Q: What surface of the target does this binder cover?

A: The target is a protostome sulfiredoxin, and the binder, a nanobody, covers a patch made mostly of strands, along with neighboring loops and a little helix. All structures and changes in binding described here come from computation, not measurement.

Q: These are the sequences, each numbered straight along its chain, with no antibody numbering scheme.

Target: MSSSHTNNACSSSQSQSIHSASIDEIHNIPMKDINRPLPSVLDENKVQSLIETIQTMESDRIPPIDVLWYEAPNSGNNYFFAMGGCHRWEAHKRLNSDTIRAKLVRTTLNDLKIYFGSSLPNLK

Starting nanobody: QLQLVESGGGLVQAGGSMRLSCAASGTILLYYMGWHRQAPGKQRELVAKIFGERTDYDDSVKGRFTISRDNTKNTVYLQMNSLKVEDTAVYYCAAEWIFDPSDLYWGQGTQVTVSS

A model of the two together, with the target as the first chain:
């Protein structure tokens, strides 16, 4: 029985990147501007451990999430997507964080369709 | 908080050229960077704006001014050619975070004086 074809946001983020054009610099991105079209599967113990780490001001020990950056060529609109980092995302969400530490990875519309399939919203 | 420092202003003859620089204290990658100017007794007006490779110019400067950026130096430039007396103003660098337009940061300004 194969489970290798799962469309889950909670899989290892490093092993799921097919096309990475990462920008080395870490950015604090507003969570409201990051789209997460895929459902999350969460381990509550992991979420609580991350909440504690954030609250003790040790947040720089938590790796940044990967955020896909798409600039639409015709409109110039910028879109940001996160596929992994479910537990880090959920911890920040419960803490009502305004921003999350992110590493930006440039992407294309074709790659977004591969990553998100029918969950991808229409982009202008 | 992003800090901006302009340089390169001064006195120039009409028809001449000048290049302004704006050094930022941090990354400008996710900022709309721009130049505004204010002549005596007039409102501050947008001159040029850049994000990534996309640029936009006020009609009065199109074809004469070129905005550019160097993200590795966190610096924005305004190349001004075919200068006219009416280009005389204090030029301000501005940075607008793409996620919140209310986070607009200004430099101190640099004087450009075009003499006839």
């Amino acid at each position: 029985m194969s489970s290798s074809h799962t469309n889950n946001a909670c899989s290892s983020s490093q092993s799921q990147s097919i096309h990475s054009a990462s920008i080395d610099e870490i950015h604090n991105i507003p969570m409201k501007d990051i789209n997460r079209p895929l459902p999350s599967v969460l381990d509550e113990n992991k979420v609580q451990s991350l909440i504690e780490t954030i609250q003790t001001m040790e947040s720089d020990r938590i790796p940044p999430i990967d955020v896909l950056w798409y600039e639409a060529p015709n409109s110039g609109n910028n879109y940001f997507f996160a596929m992994g980092g479910c537990h880090r995302w959920e911890a920040h969400k419960r803490l009502n964080s305004d921003t999350i530490r992110a590493k930006l990875v440039r992407t294309t519309l074709n790659d977004l369709k591969i990553y998100f399939g029918s969950s991808l919203p229409n982009l202008k | 908080q992003l800090q901006l420092v302009e340089s390169g202003g001064g006195l120039v003859q009409a028809g001449g050229s000048m290049r302004l620089s704006c050094a930022a204290s941090g990354t400008i990658l996710l900022y709309y960077m721009g130049w505004h100017r204010q002549a005596p007794g007039k409102q501050r007006e947008l001159v040029a704006k850049i994000f990534g490779e996309r640029t936009d110019y006020d009609d009065s400067v199109k074809g004469r001014f070129t905005i550019s950026r160097d993200n590795t130096k966190n610096t924005v430039y305004l190349q001004m050619n075919s200068l006219k007396v009416e280009d005389t103003a204090v030029y301000y660098c501005a940075a607008e975070w793409i996620f919140d337009p209310s986070d607009l940061y200004w430099g101190q300004g640099t004087q450009v004086t075009v003499s006839s």

The first trial is S102K. What does it do?

A: The binder's Ser102, in CDR3, has no lasting contact with the target. The substitution is predicted to be beneficial, and this variant becomes the incumbent, the best design so far and the base for the next trial. Lys102 makes no stable contact either, so the contacts do not explain the gain.

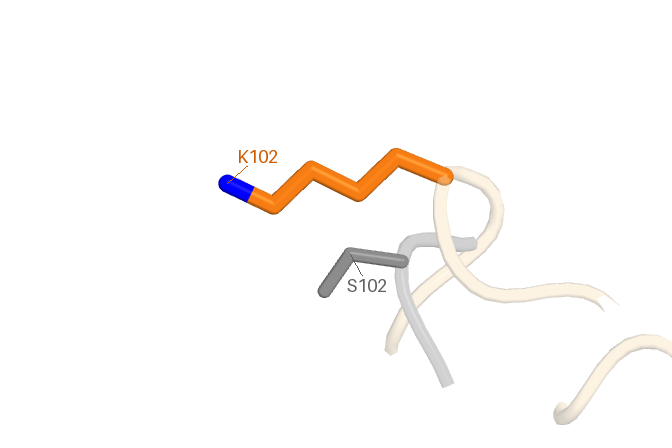
S102K, with the old side chain gray and the new one orange; target residues, blue in these close-ups, are too distant to appear here. Here and below, any dashes link polar atoms that lie close in one sampled model; the description keeps to bonds found in a majority of the models.

Q: What about F99E, also in CDR3?

A: Phe99 rests against the target's Ile29, Pro30, Asp33 and Phe80. Glutamate here is computed to be strongly unfavorable, and no reliable binding arrangement emerges. It probably suffers from bringing a negative charge onto a largely nonpolar patch, beside an aspartate.

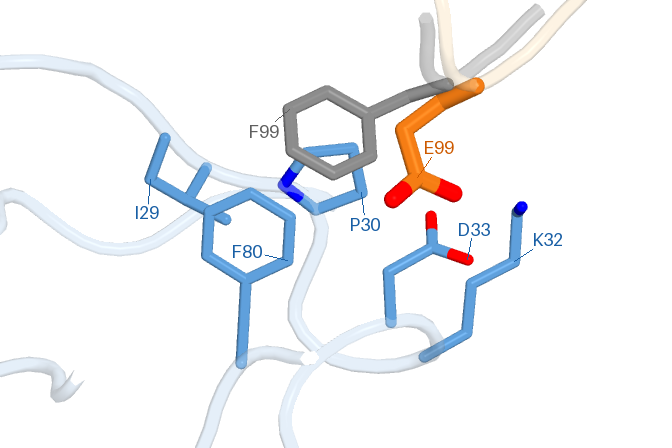
F99E overlaid on the earlier pose, with target residues Ile29, Pro30, Lys32, Asp33 and Phe80.

Q: How does L30F fare?

A: Leu30, in CDR1, sits against the target's His27, Trp69 and Leu104, all on strands. The substitution is predicted to be very harmful, leaving the binder's placement uncertain. Both side chains are hydrophobic, so the likely problem is fitting a larger, rigid ring into the space leucine occupies.

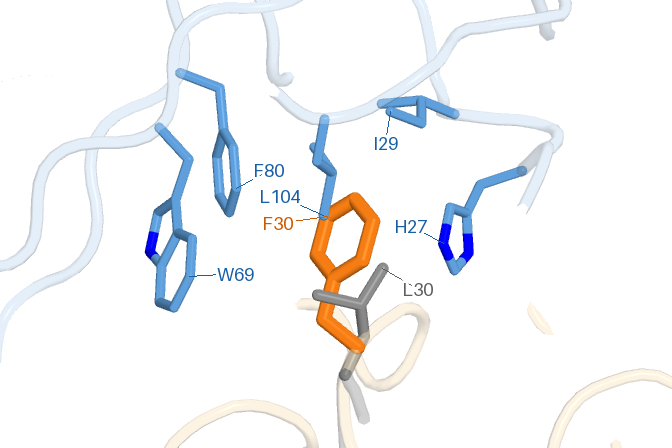
L30F among target residues His27, Ile29, Trp69, Phe80 and Leu104.

Q: What happens with W97Y and F99V together?

A: In CDR3, Trp97 leans on the target's Pro30, while Phe99 covers that proline along with Ile29, Asp33 and Phe80. The pair is predicted to be highly deleterious and yields no dependable model of the complex. Both side chains shrink, which may cost packing, but this trial cannot apportion the blame.

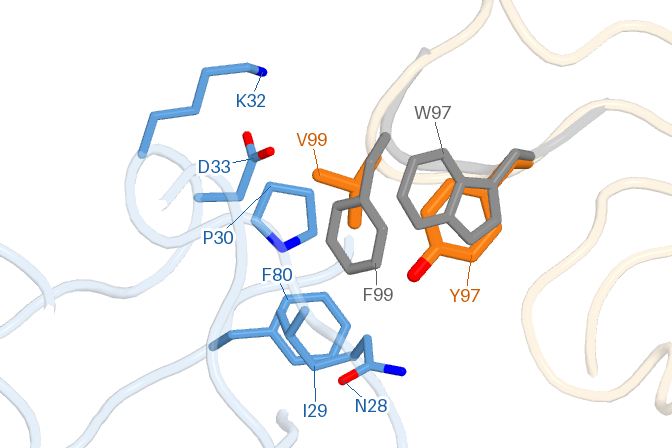
W97Y and F99V overlaid on the earlier pose, near target residues Asn28, Ile29, Pro30, Asp33 and Phe80.

Q: And W97Y by itself?

A: Now only the tryptophan against the target's Pro30 changes. This is computed to be strongly unfavorable, again without a settled pose. Tyrosine may be a poor match for the shape of the broader indole ring. Since this substitution suffices for a large loss, the previous trial says little about valine at 99.

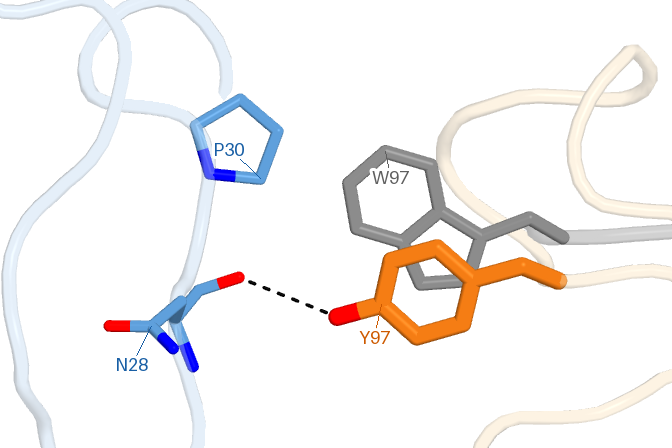
W97Y beside target residues Asn28 and Pro30.

Q: What comes of combining Y32T with F99I?

A: Tyr32, in CDR1, only grazes the target's Asn78, while Phe99 lies on its patch of Ile29, Pro30, Asp33 and Phe80. Together the substitutions are predicted to be harmful, so the incumbent stays.

The binder shifts. Thr32 has no persistent contact, and Ile99 meets the target's Asp33, Asn78, Tyr79 and Phe80. The binder's Trp97 gains a hydrogen bond to Asp33 and contact with Phe80, and its Ile98 reaches Trp69. However, its Leu29 loses Ile23 and Trp69, and its Phe51 loses Asn78. The new CDR3 contacts seem not to repay those losses, though neither substitution can be singled out.

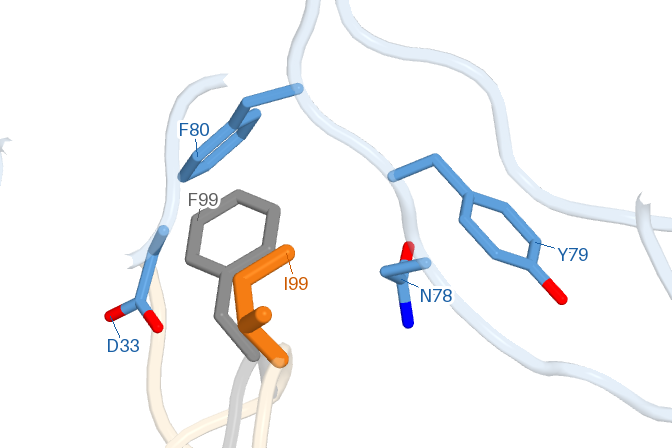
F99I with the old binder overlaid on the new pose, near target residues Asp33, Asn78, Tyr79 and Phe80.

Q: Turning to CDR2, what does F51W do?

A: Phe51 lies against the target's Trp69 and Asn78. Tryptophan in its place is predicted to be severely deleterious, and the binder cannot be placed with confidence. The double ring is plausibly too bulky for this part of the strand surface.

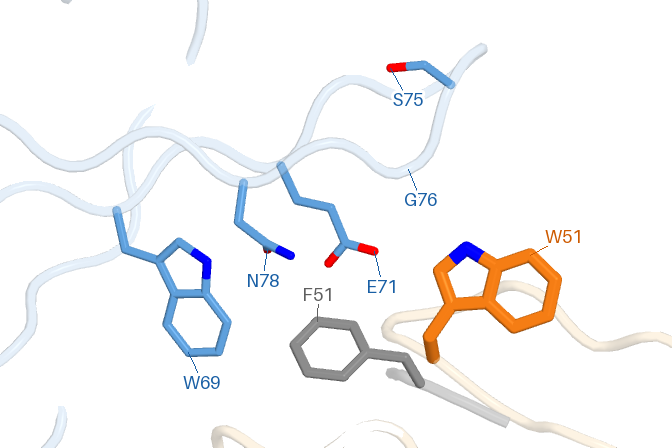
F51W with target residues Trp69, Glu71, Ser75, Gly76 and Asn78.

Q: And F51N at the same position?

A: A small amide replaces the ring on the target's Trp69 and Asn78, a change computed to be unfavorable. Asn51 merely brushes Glu71 and Gly76 of the target. The binder's Ile98 picks up Asn78, while its Arg54 loses Gly76. The missing aromatic contact with Trp69 is the likely cost.

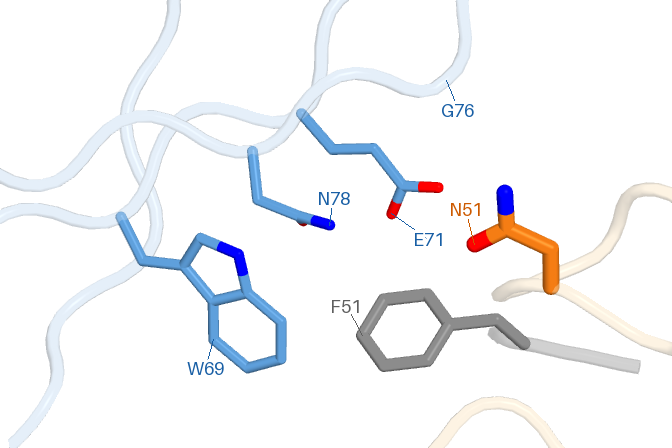
F51N with target residues Trp69, Glu71, Gly76 and Asn78.

Q: What is the prediction for L29N?

A: In the incumbent, Leu29 of CDR1 nestles against the target's Ile23 and Trp69. Asparagine is predicted to be very harmful, with no trustworthy pose. It is close to leucine in size but polar, which suggests that these partners need a hydrophobic neighbor.

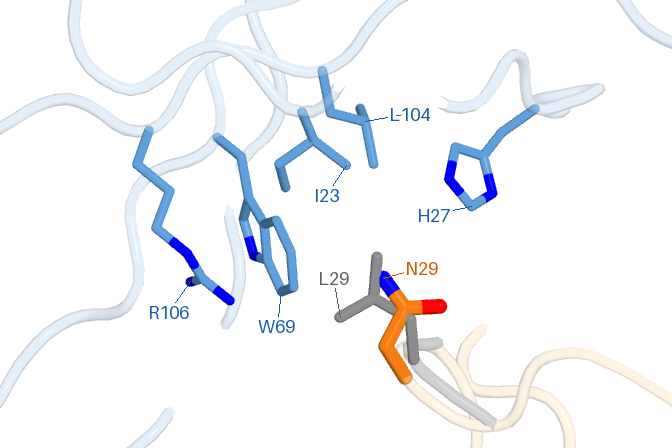
L29N overlaid on the earlier pose, with target residues Ile23, His27, Trp69, Leu104 and Arg106.

Q: How about F51H together with F99L?

A: Phe51 touches the target's Trp69 and Asn78, and Phe99 its Ile29, Pro30, Asp33 and Phe80. Replacing both is computed to be highly unfavorable, and the complex is left poorly defined. Histidine is more polar than phenylalanine and leucine lacks its flat face, so either or both could be responsible.

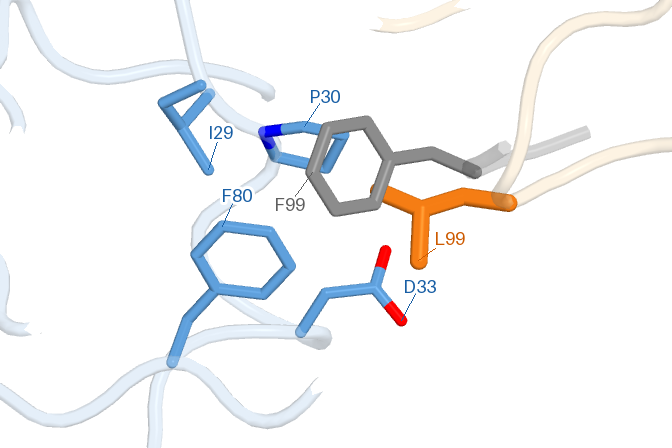
F99L overlaid on the earlier pose, with target residues Ile29, Pro30, Asp33 and Phe80.

Q: What does R54D change?

A: Arg54, in CDR2, forms a salt bridge with the target's Glu71, hydrogen-bonds to the backbone of Ala72 and Pro73, and rests on Gly76. The charge reversal is predicted to be strongly deleterious, and no convincing pose remains. Aspartate's side chain cannot donate those hydrogen bonds and would probably be repelled by Glu71.

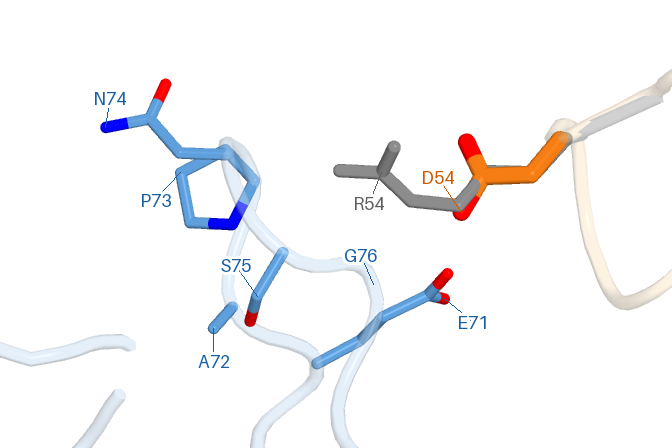
R54D overlaid on the earlier pose, beside the target stretch from Glu71 to Gly76.

Q: And R54K?

A: This keeps the positive charge of the arginine that engages the target's Glu71, Ala72, Pro73 and Gly76. Lysine is predicted to be very harmful as well, with the binder's position unresolved. Charge alone therefore seems insufficient. Arginine's flat guanidinium group can donate hydrogen bonds to several partners in a geometry that lysine probably cannot match.

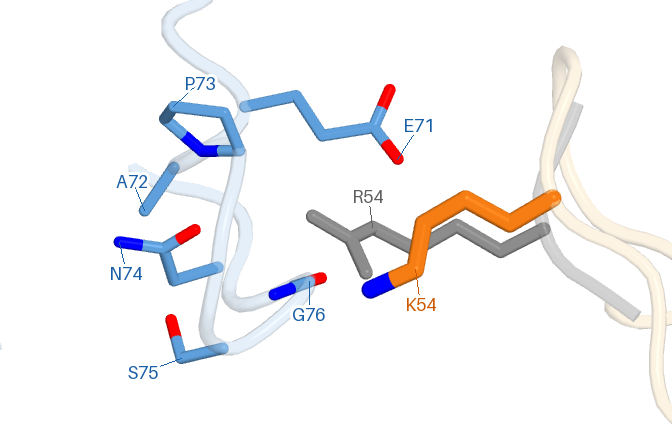
R54K beside the target stretch from Glu71 to Gly76.

Q: How does Y32R compare with the incumbent?

A: The binder's Tyr32 makes only glancing contact with the target's Asn78. The substitution is predicted to be neutral and is not carried forward. Arg32 finds no regular partner, consistent with a position that contributes little to the interface.

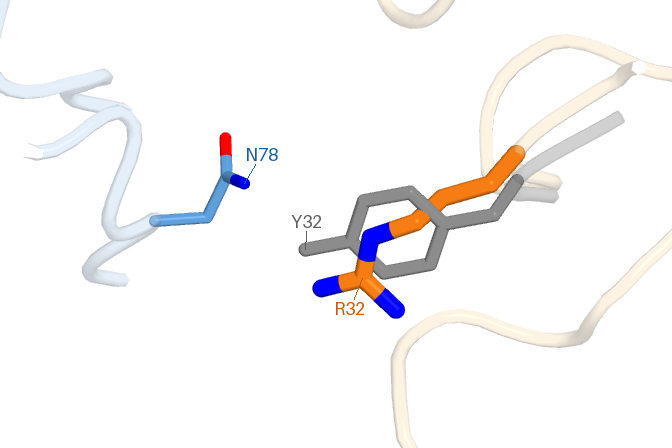
Y32R near target residue Asn78.

Q: What about Y32K paired with I98L?

A: Tyr32 skims the target's Asn78, and Ile98, in CDR3, sits on its Phe80. This combination is computed to be favorable, and both substitutions join S102K in the incumbent. Lys32 of the binder has no stable contact, whereas Leu98 touches both Asn78 and Phe80. Leucine's different branching may fit better there, but neither substitution is tested alone, so the credit belongs to the pair.

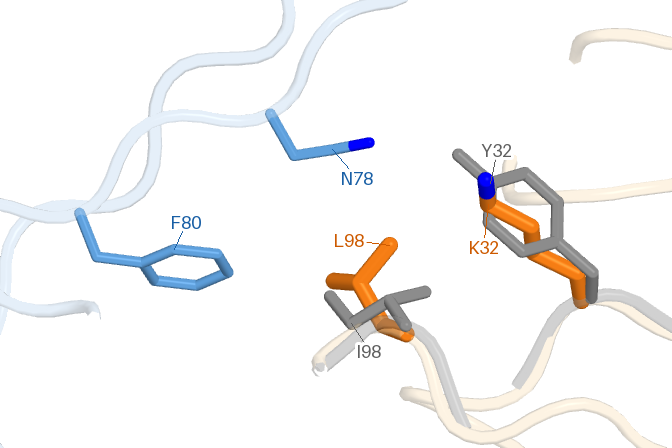
Y32K and I98L with target residues Asn78 and Phe80.

Q: What does W97Y do in this new background?

A: Here Trp97 only lightly touches the target's Asn28 and Pro30. Once more, tyrosine is predicted to be highly deleterious and gives no reliable pose. Such faint contacts do not explain so large a loss; perhaps tryptophan helps hold CDR3 in shape.

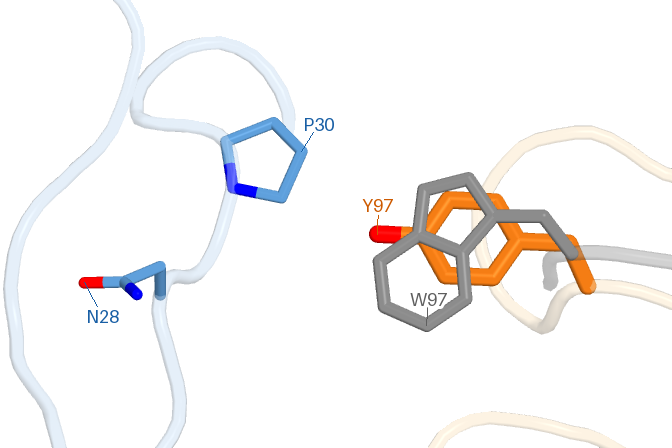
W97Y near target residues Asn28 and Pro30.

Q: Back in CDR1, what about L29F?

A: Leu29 fits against the target's Ile23, His27 and Trp69. Phenylalanine is computed to be strongly unfavorable. The ring keeps His27 and Trp69 but loses Ile23. Taken with L29N, this suggests that the site needs leucine's shape as well as its nonpolar character.

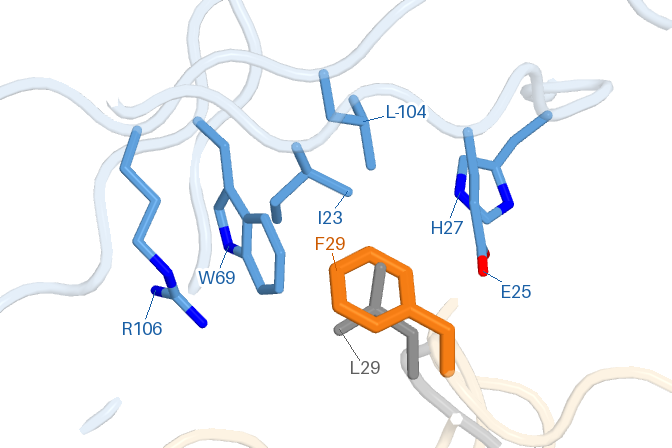
L29F among target residues Ile23, Glu25, His27, Trp69, Leu104 and Arg106.

Q: What happens with G52N?

A: Gly52, in CDR2, has no side chain and no sustained contact with the target. Asparagine is predicted to be helpful and enters the incumbent. Asn52 lies against the target's Trp69 and Glu71 and hydrogen-bonds to Glu71 and Arg106. An amide can both donate and accept hydrogen bonds, which likely suits a spot between an acidic and a basic residue.

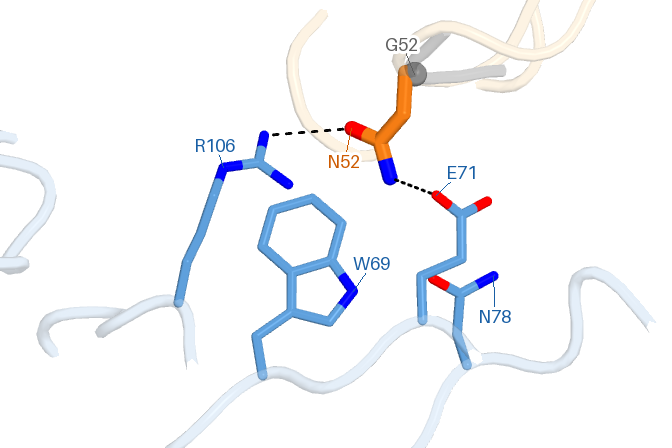
G52N with target residues Trp69, Glu71, Asn78 and Arg106.

Q: And F51Y, next door?

A: Phe51 still contacts the target's Trp69 and Asn78. Adding the hydroxyl is predicted to be very harmful. Tyr51 touches Asn78 and hydrogen-bonds to it but leaves Trp69. The binder's Asn52 also loses Trp69, and its Arg54 no longer rests against Glu71. One new hydrogen bond apparently cannot make up for the disturbed packing across CDR2.

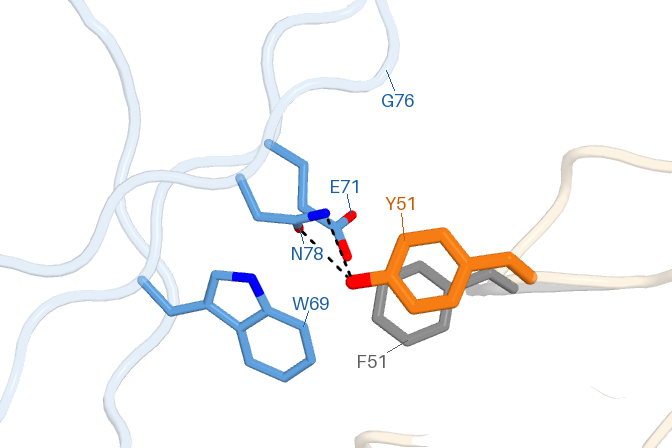
F51Y with target residues Trp69, Glu71, Gly76 and Asn78.

Q: Which design stands best overall?

A: It is the incumbent carrying Y32K, G52N, I98L and S102K. Relative to the start, this set is computed to be strongly favorable, and its interface is modelled with confidence.

Its sequence is: QLQLVESGGGLVQAGGSMRLSCAASGTILLYKMGWHRQAPGKQRELVAKIFNERTDYDDSVKGRFTISRDNTKNTVYLQMNSLKVEDTAVYYCAAEWLFDPKDLYWGQGTQVTVSS

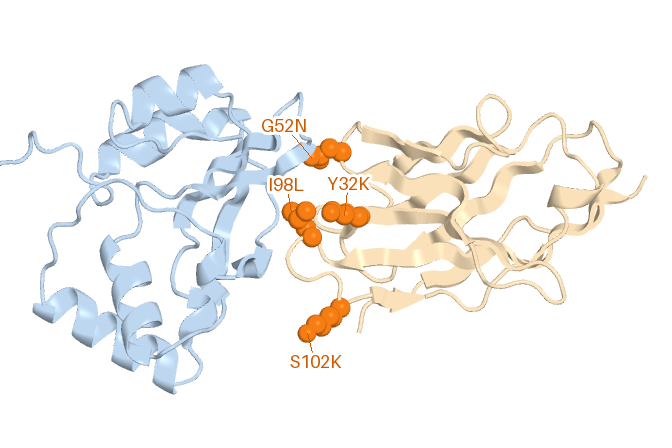
The whole final complex, with the target pale blue, the binder pale orange and the side chains that differ from the start as orange spheres.

Q: What does this target want from a binder, then?

A: The predictions favor closely fitted hydrophobic side chains around the target's Trp69 and Phe80. The binder's Leu29, Leu30 and Phe51 gather around Trp69, with the two leucines between them also covering Ile23, His27 and Leu104. Its Leu98 and Phe99 share Phe80, and Phe99 extends over Ile29, Pro30 and Asp33. Tryptophan is preferred to tyrosine at binder position 97, despite its sparse contacts.

Around that core, they favor polar groups with matching partners. The binder's Asn52 bridges the target's Glu71 and Arg106. In the final model, its Arg54 lies against Glu71 and Gly76 and hydrogen-bonds to the Pro73 backbone. Its Thr27, never varied, hydrogen-bonds to Glu25. Binder positions 32 and 102 accommodate lysine without gripping the target.

The predictions argue against larger rings at binder positions 29, 30 and 51, asparagine at 29 or 51, and acidic side chains at 54 or 99. Even conservative exchanges such as R54K, F51Y and W97Y carry large predicted losses, so the favored binder keeps the shapes that already fit and adds contacts where there is room, as at position 52.